User: The target is antibiotic biosynthesis monooxygenase from Litoreibacter: MTTHTSDGQVAEIVTFRLKDGVSDTDYLALTHPSHAFVSYARGFVTRRLSKGADGTWTDYTIWQSLDDAKAAQADFMAQDFAPAMVGAIDGDTMRMEHQQVLWAPG

The starting nanobody, numbered sequentially along its chain, is: QVQLVESGGGLVQPGGSLRLSCAASRSLFDVFFMGWYRQAPGKERESVASHLIGADIVYADSVKGRFTISRDNAKNTVYLQMNSLKPEDTAVYYCTTIYKDSTTTSWGQGTQVTVSS

Structure prediction before any mutation:
């Protein structure tokens, strides 16, 4: 098995539940403008959005560094699409953490 | 409708300090996001300091170690302490919030900071 060590890379893990009345389809549509923005941000590596059986969503992004992740977050929050996107989230459930990437296949 | 009022700007010499205040018309406990942005003449608006609920405070590289965002929940006021000011910090500084029940960003009118000898 080949392992890939990525010095300095950081996983940004955002977990949340949606507000009552926000459908999965509606939320996915709100995220569309974020696709290009995030993919062109400095230090972007990859992103996955997923939803668990209990209704908890995970927005998972790998950045080349913690500084890149934090800069992208600040720039993201200034975008016109951001308030609608975060406004669909139940804020009491939102948590963001950053973890050092220790290995990744591939 | 949230109102944000910035104050504390002014003219200051290089190396000086200022504290900006941002009084919010609603409780800061209801905030998803709060931040300070700045725009210098002929420049794009840029993030200075910000705090997203559930995350760490973020500072622009150009102000790390010199600027500190904080808040006083009893006064519903966000602060930006600016130390070791440089001419390149000259800009209009804007306070911003996104509340948990809102789909729009609230912005203050801005306060001018000028760093010049």
């Amino acid at each position: 098995m080949t392992t890939h060590t990525s010095d300095g890379q950081v996983a940004e893990i955002v977990t949340f539940r949606l507000k009552d009345g926000v459908s999965d389809t509606d939320y996915l549509a709100l995220t569309h403008p974020s696709h290009a923005f995030v993919s062109y941000a400095r230090g972007f590596v990859t992103r996955r959005l997923s939803k668990g059986a209990d209704g908890t969503w995970t927005d998972y992004t790998i950045w080349q560094s913690l500084d890149d992740a934090k800069a992208a977050q600040a720039d993201f929050m200034a975008q016109d699409f951001a308030p609608a996107m975060v406004g669909a989230i139940d804020g009491d459930t939102m948590r963001m953490e950053h973890q050092q990437v220790l290995w990744a296949p591939g | 409708q949230v109102q944000l009022v910035e104050s504390g700007g002014g003219l200051v010499q290089p190396g000086g300090s200022l504290r900006l205040s941002c009084a919010a018309s609603r409780s800061l406990f209801d905030v998803f996001f709060m931040g300070w942005y700045r725009q210098a003449p002929g420049k794009e608006r840029e993030s200075v300091a910000s705090h997203l609920i559930g995350a760490d405070i973020v500072y622009a590289d150009s102000v790390k170690g010199r600027f500190t965002i904080s808040r006083d929940n009893a006064k519903n006021t966000v602060y930006l302490q600016m130390n070791s000011l440089k001419p390149e910090d000259t800009a209009v500084y804007y306070c911003t919030t996104i509340y948990k029940d809102s789909t729009t960003t609230s912005w203050g009118q801005g306060t001018q900071v000028t760093v010049s000898s």

Model: All structures and binding outcomes here are predictions, with no affinity measurements behind them.

User: What does F33->Y/T103->R/T104->D do to the nanobody?

Model: It is predicted to impair binding, so the starting design remains the parent sequence. In CDR3, R103 rests on target G87 and loses threonine's backbone hydrogen bond to target A84, a plausible cost. Y33 in CDR1 still meets target M77, and D104 stays peripheral.

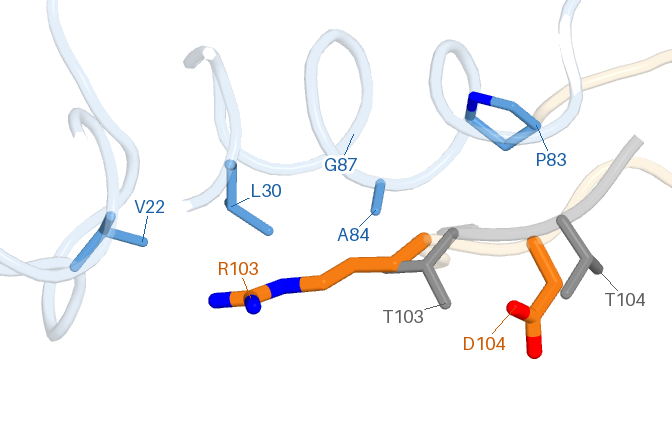
T103->R/T104->D near target P83, A84 and G87, with old side chains gray, new ones orange and target residues blue. Throughout, dashed lines are the polar contacts of just the one model drawn; the text goes by what most predictions agree on, which may be fewer bonds.

User: What about I57->Y/I98->V?

Model: Predicted binding is greatly reduced, and no reliable complex emerges. The parent's I98 in CDR3 lies against target P83 and V86, while I57 in CDR2 has no lasting contact. Valine may underfill that hydrophobic patch, though either mutation could be responsible.

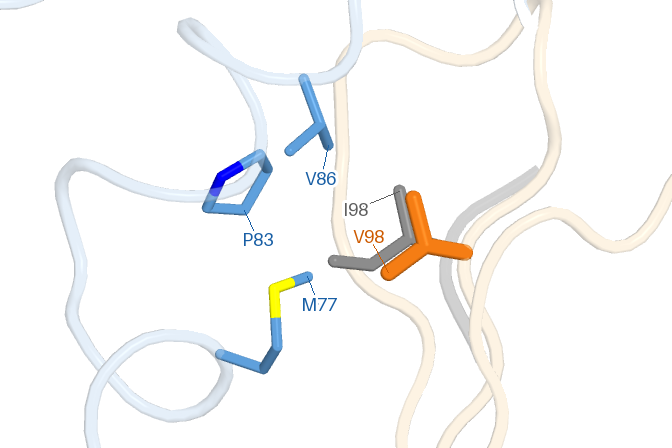
I98->V overlaid on the parent's pose, beside target M77, P83 and V86.

User: And F32->M/I53->M?

Model: This pair is predicted to improve binding and becomes the parent sequence. M32 in CDR1 keeps phenylalanine's contacts with target V86, G91 and M94 but gives up I89, while M53 in CDR2 only grazes target M94. A flexible chain may fit this nonpolar patch better than a ring, but neither mutation is isolated.

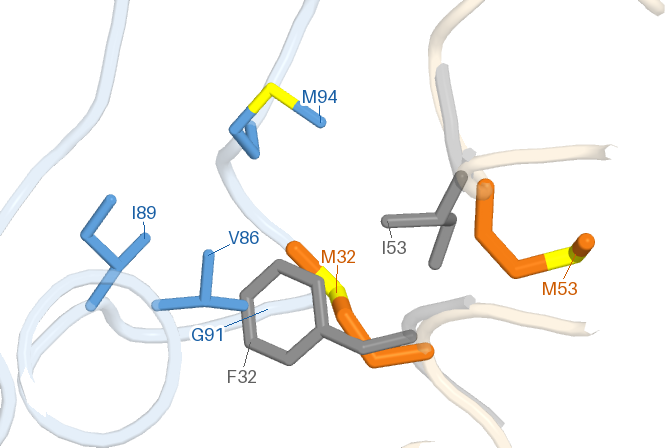
F32->M/I53->M with target V86, I89, G91 and M94.

User: How does V58->I/T103->S/T105->S fare?

Model: It is favored by the calculation and carried forward. In CDR2, I58 reaches target Q73 as well as K70, perhaps through its extra carbon. S103 restores the backbone hydrogen bond to target A84, which the parent sequence had lost, and S105 brushes target P83. The gain may be shared.

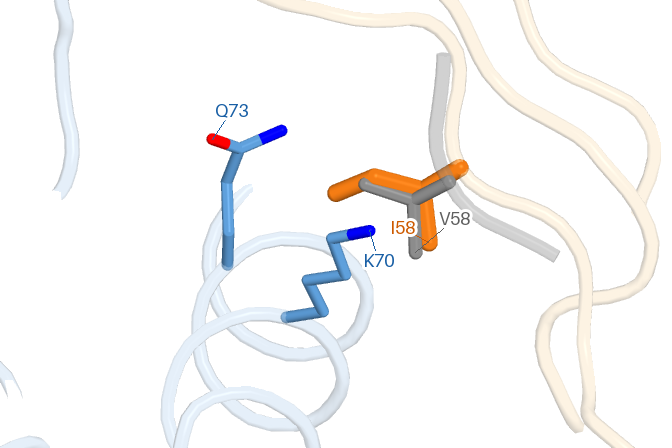
V58->I beside target K70 and Q73.

User: What happens with L52->Q/I58->V/I98->M?

Model: This mutant is predicted to weaken binding sharply. Q52 in CDR2 trades leucine's packing against target M77 and M94 for a hydrogen bond to Q73, probably poor compensation for uncovering greasy methionines. V58 loses target Q73, and binder G54 loses its backbone bond to target M96, although M98 adds contact with target V86.

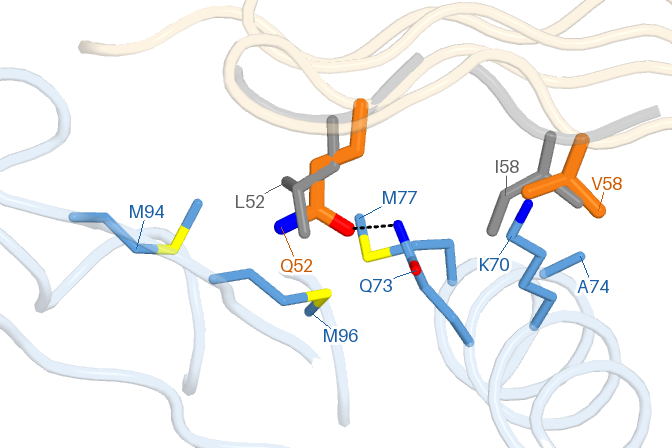
L52->Q/I58->V among target K70, Q73, M77 and M94.

User: And F33->S/S50->I/M53->V/S105->M?

Model: It is strongly disfavored by the calculation. Serine scarcely reaches target M77, where the F33 ring sat. I50 gains contact with target A74 and M77, but framework Y37 loses its hydrogen bond to the target's A74 backbone. Bulk nearby apparently cannot replace the ring. V53 and M105 remain marginal.

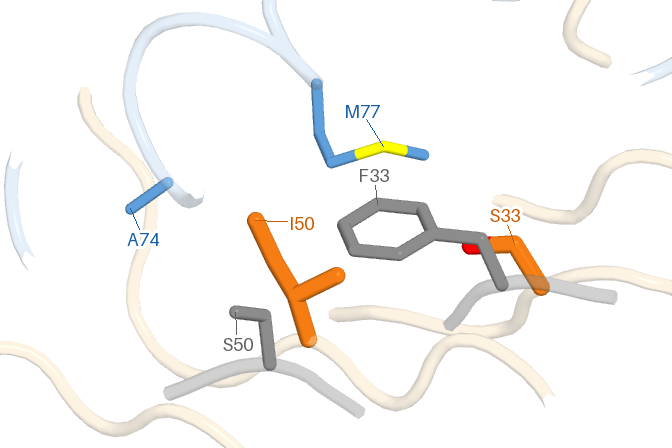
F33->S/S50->I with target A74 and M77.

User: What does F29->S/V31->L do?

Model: Predicted binding is essentially unchanged, and the parent sequence stays. Neither CDR1 position contacts the target consistently before or after, which likely explains the tolerance.

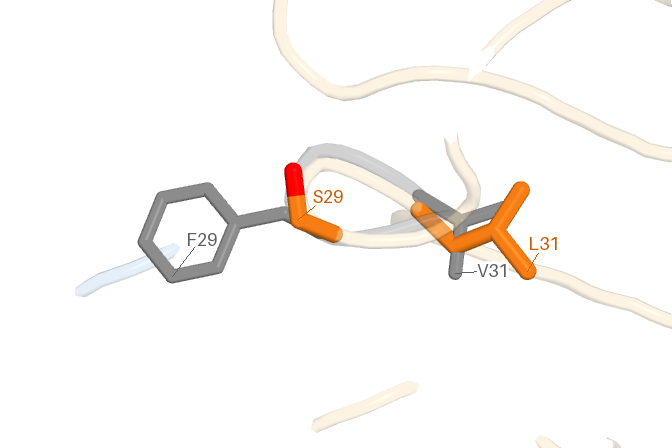
F29->S/V31->L, with no target residue near enough to draw.

User: How about A55->Q/I58->Y/K100->Y?

Model: The combination is predicted to be harmful. In CDR3, Y100 forfeits lysine's salt bridge with target D92 and its backbone hydrogen bond to target K19. Binder M32 and L52 also lose some packing. These losses seem to outweigh Q55's new hydrogen bond to the target's M96 backbone and Y58's exchange of target Q73 for A71 and A74.

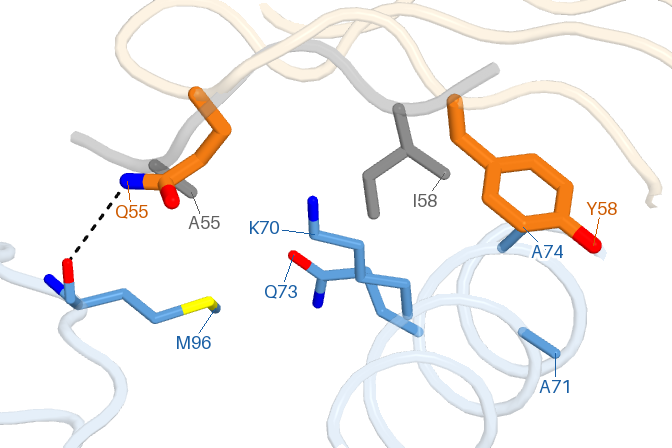
A55->Q/I58->Y near target K70, A71, A74 and M96.

User: And L52->G/M53->G/I98->Y?

Model: Predicted binding is severely reduced, with no dependable placement of the nanobody. Glycine removes the L52 side chain that covered target M77 and M94 and may loosen CDR2, while tyrosine could crowd target P83.

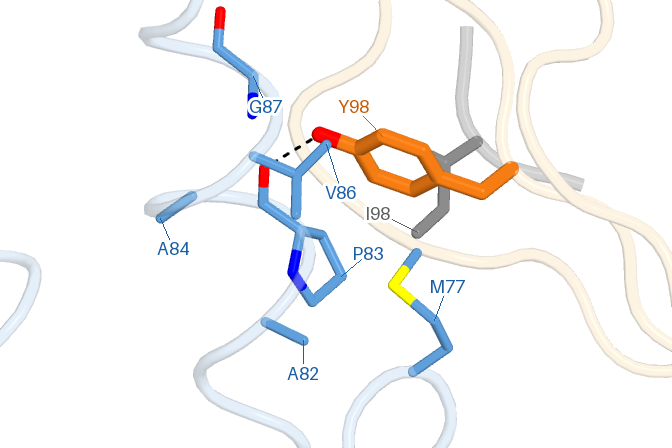
I98->Y with target M77, P83 and V86.

User: What comes of F33->K/L52->I/G54->T?

Model: It is predicted to impair binding greatly, leaving the pose uncertain. Lysine would bring charge to the target's hydrophobic M77, isoleucine would reshape the neighboring packing, and threonine might disturb G54's backbone bond to target M96. Any of these could contribute.

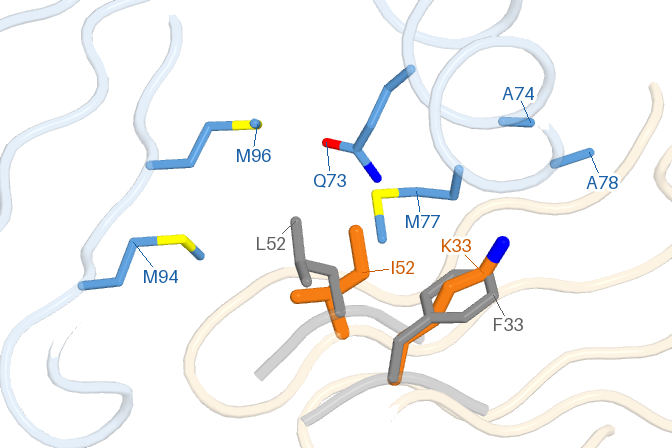
F33->K/L52->I superimposed on the parent's pose, near target M77, M94 and M96.

User: What about S50->G/I58->L/S102->L/T104->V?

Model: The calculation strongly disfavors it, and the nanobody shifts. L102 in CDR3 takes up target V86, I89, G91 and M94, with V104 packing alongside, while binder M32 loses target V86 and G91. L58 slides to target A74 and D75, and G50 has no stable contact. The added hydrophobic groups appear to compete with existing ones.

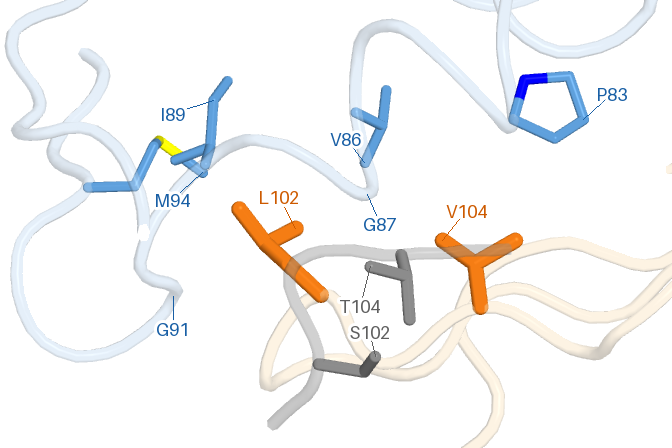
S102->L/T104->V near target P83, V86, G91 and M94, with the parent laid onto the new pose.

User: And F33->K/S50->G/S105->L?

Model: This mutant is predicted to weaken binding greatly and yields no trustworthy complex. The parent's S50 and S105 only skim the target, so replacing the ring against target M77 with a charge is the likeliest cause, though it is not isolated.

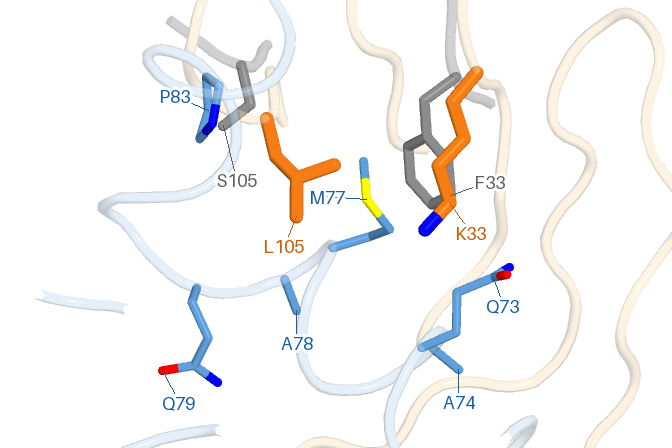
F33->K/S105->L overlaid on the parent's pose, beside target M77, A78 and P83.

User: How does S50->K/I58->V/I98->L fare?

Model: Predicted binding is much reduced, and the pose is unresolved. A long, charged lysine may not fit where serine approaches target A74. V58 could also surrender target Q73, and leucine may sit differently against target P83.

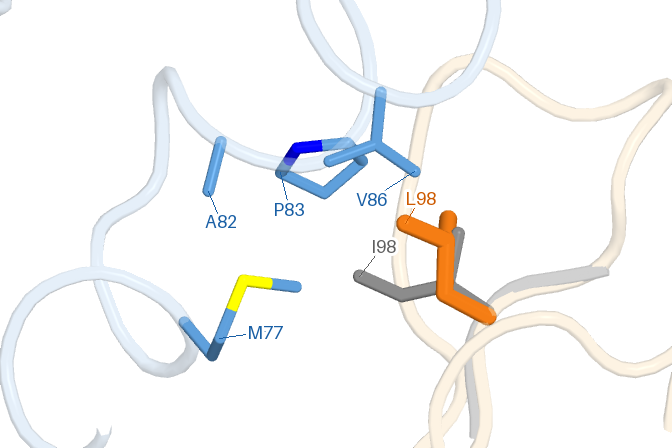
I98->L placed on the parent's pose, with target M77, P83 and V86.

User: What does M32->W/L52->V/I98->W/T104->V do?

Model: It is predicted to be very harmful. The pose shifts, with W32 leaving methionine's patch for target M77, W98 spreading over target M77, A82, P83 and V86, and V104 meeting P83. V52 loses leucine's packing, and binder G54 and A55 let go of target M96. The large rings may lever CDR2 out of place.

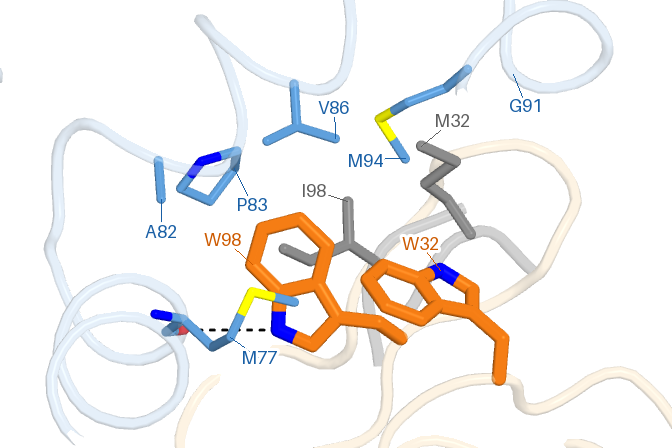
M32->W/I98->W among target M77, P83, V86 and M94.

User: And F33->H/I58->M?

Model: The pair is predicted to impair binding severely. H33 still touches target M77, and M58 keeps target K70 but loses Q73. Histidine's polarity may suit methionine poorly, but these modest contact changes do not explain so large a drop.

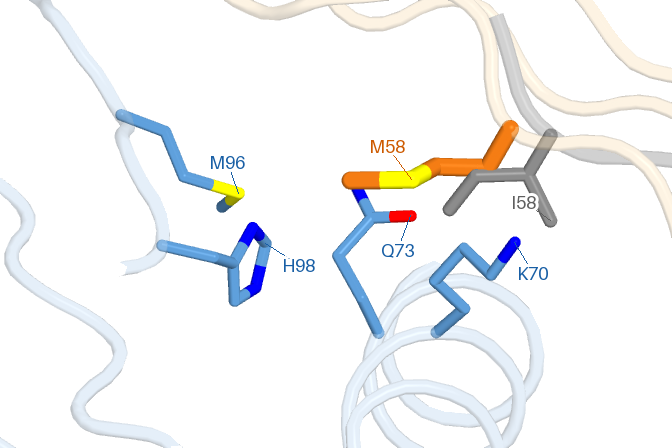
I58->M beside target K70, Q73, M96 and H98.

User: What happens with F29->S/V31->L/M53->L/I57->L?

Model: Predicted binding is improved, making this the parent sequence. L53 settles against target G91, whereas methionine only grazed target M94. S29, L31 and L57 make no lasting contact. Since F29->S/V31->L alone is predicted to be harmless, the new packing is a reasonable explanation, although L57 could help indirectly.

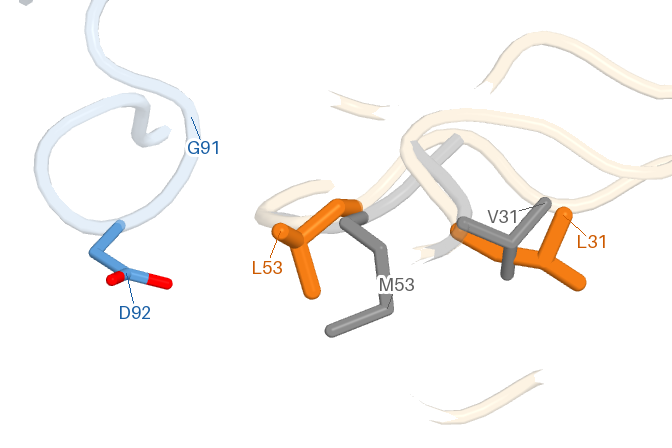
V31->L/M53->L near target G91 and D92.

User: How about G54->L/I58->L/S105->T?

Model: It is heavily disfavored by the calculation. L54 loses the backbone hydrogen bond to target M96, possibly because that pairing needs a conformation easiest for glycine. L58 retains target K70 and Q73, but T105 loosens serine's contact with target P83, and framework W107 leaves target A78.

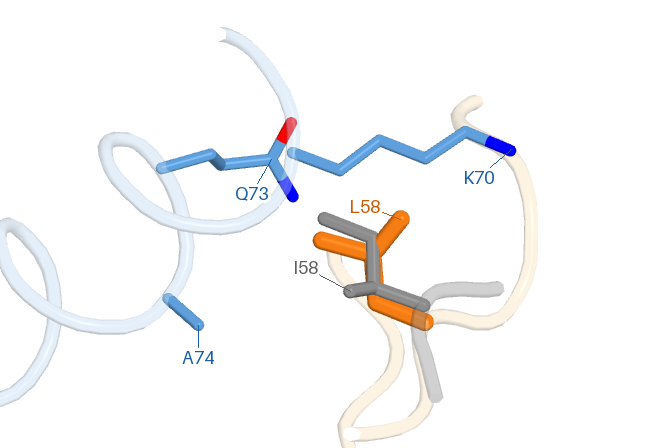
I58->L with target K70, Q73 and A74.

User: Which design is best overall, and what does this target want from a binder?

Model: The best carries F29->S/V31->L/F32->M/I53->L/I57->L/V58->I/T103->S/T105->S and is predicted to bind far better than the start, with a confidently modelled interface: QVQLVESGGGLVQPGGSLRLSCAASRSLSDLMFMGWYRQAPGKERESVASHLLGADLIYADSVKGRFTISRDNAKNTVYLQMNSLKPEDTAVYYCTTIYKDSSTSSWGQGTQVTVSS

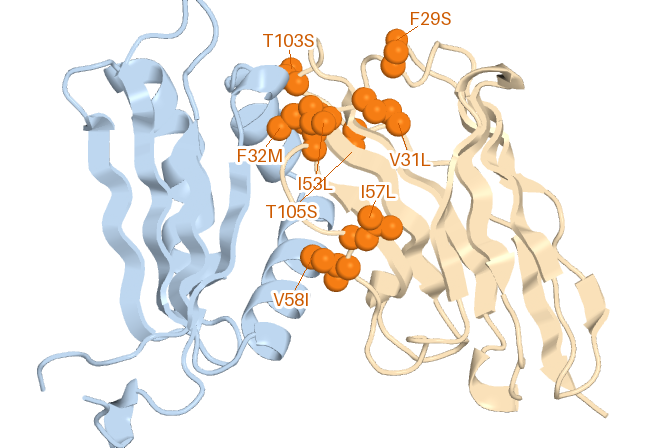
The final complex, with the target pale blue, the binder pale orange and side chains that differ from the start as orange spheres.

The predictions favor a closely fitted hydrophobic center: binder F33 and L52 on target M77, L52 and a flexible M32 on target M94, and M32 and L53 at target G91. Isoleucine suits binder 58, against target K70 and Q73, and binder 98, against target P83. Framework aromatics Y37 and W107 cover target A78.

Around that center, they favor glycine at binder 54 and serine at 103, pairing with the target backbone at M96 and A84 respectively, and a positive K100 facing target D92.

They disfavor mutants with polar or charged residues at binder 33, a shortened or polar residue at 52, larger side chains at 50 or 54, or added bulk at 32, 98 or 102. Because the mutations come in groups, these preferences are inferences, but the calculations favor small refinements that preserve the pose over new contacts that displace existing ones.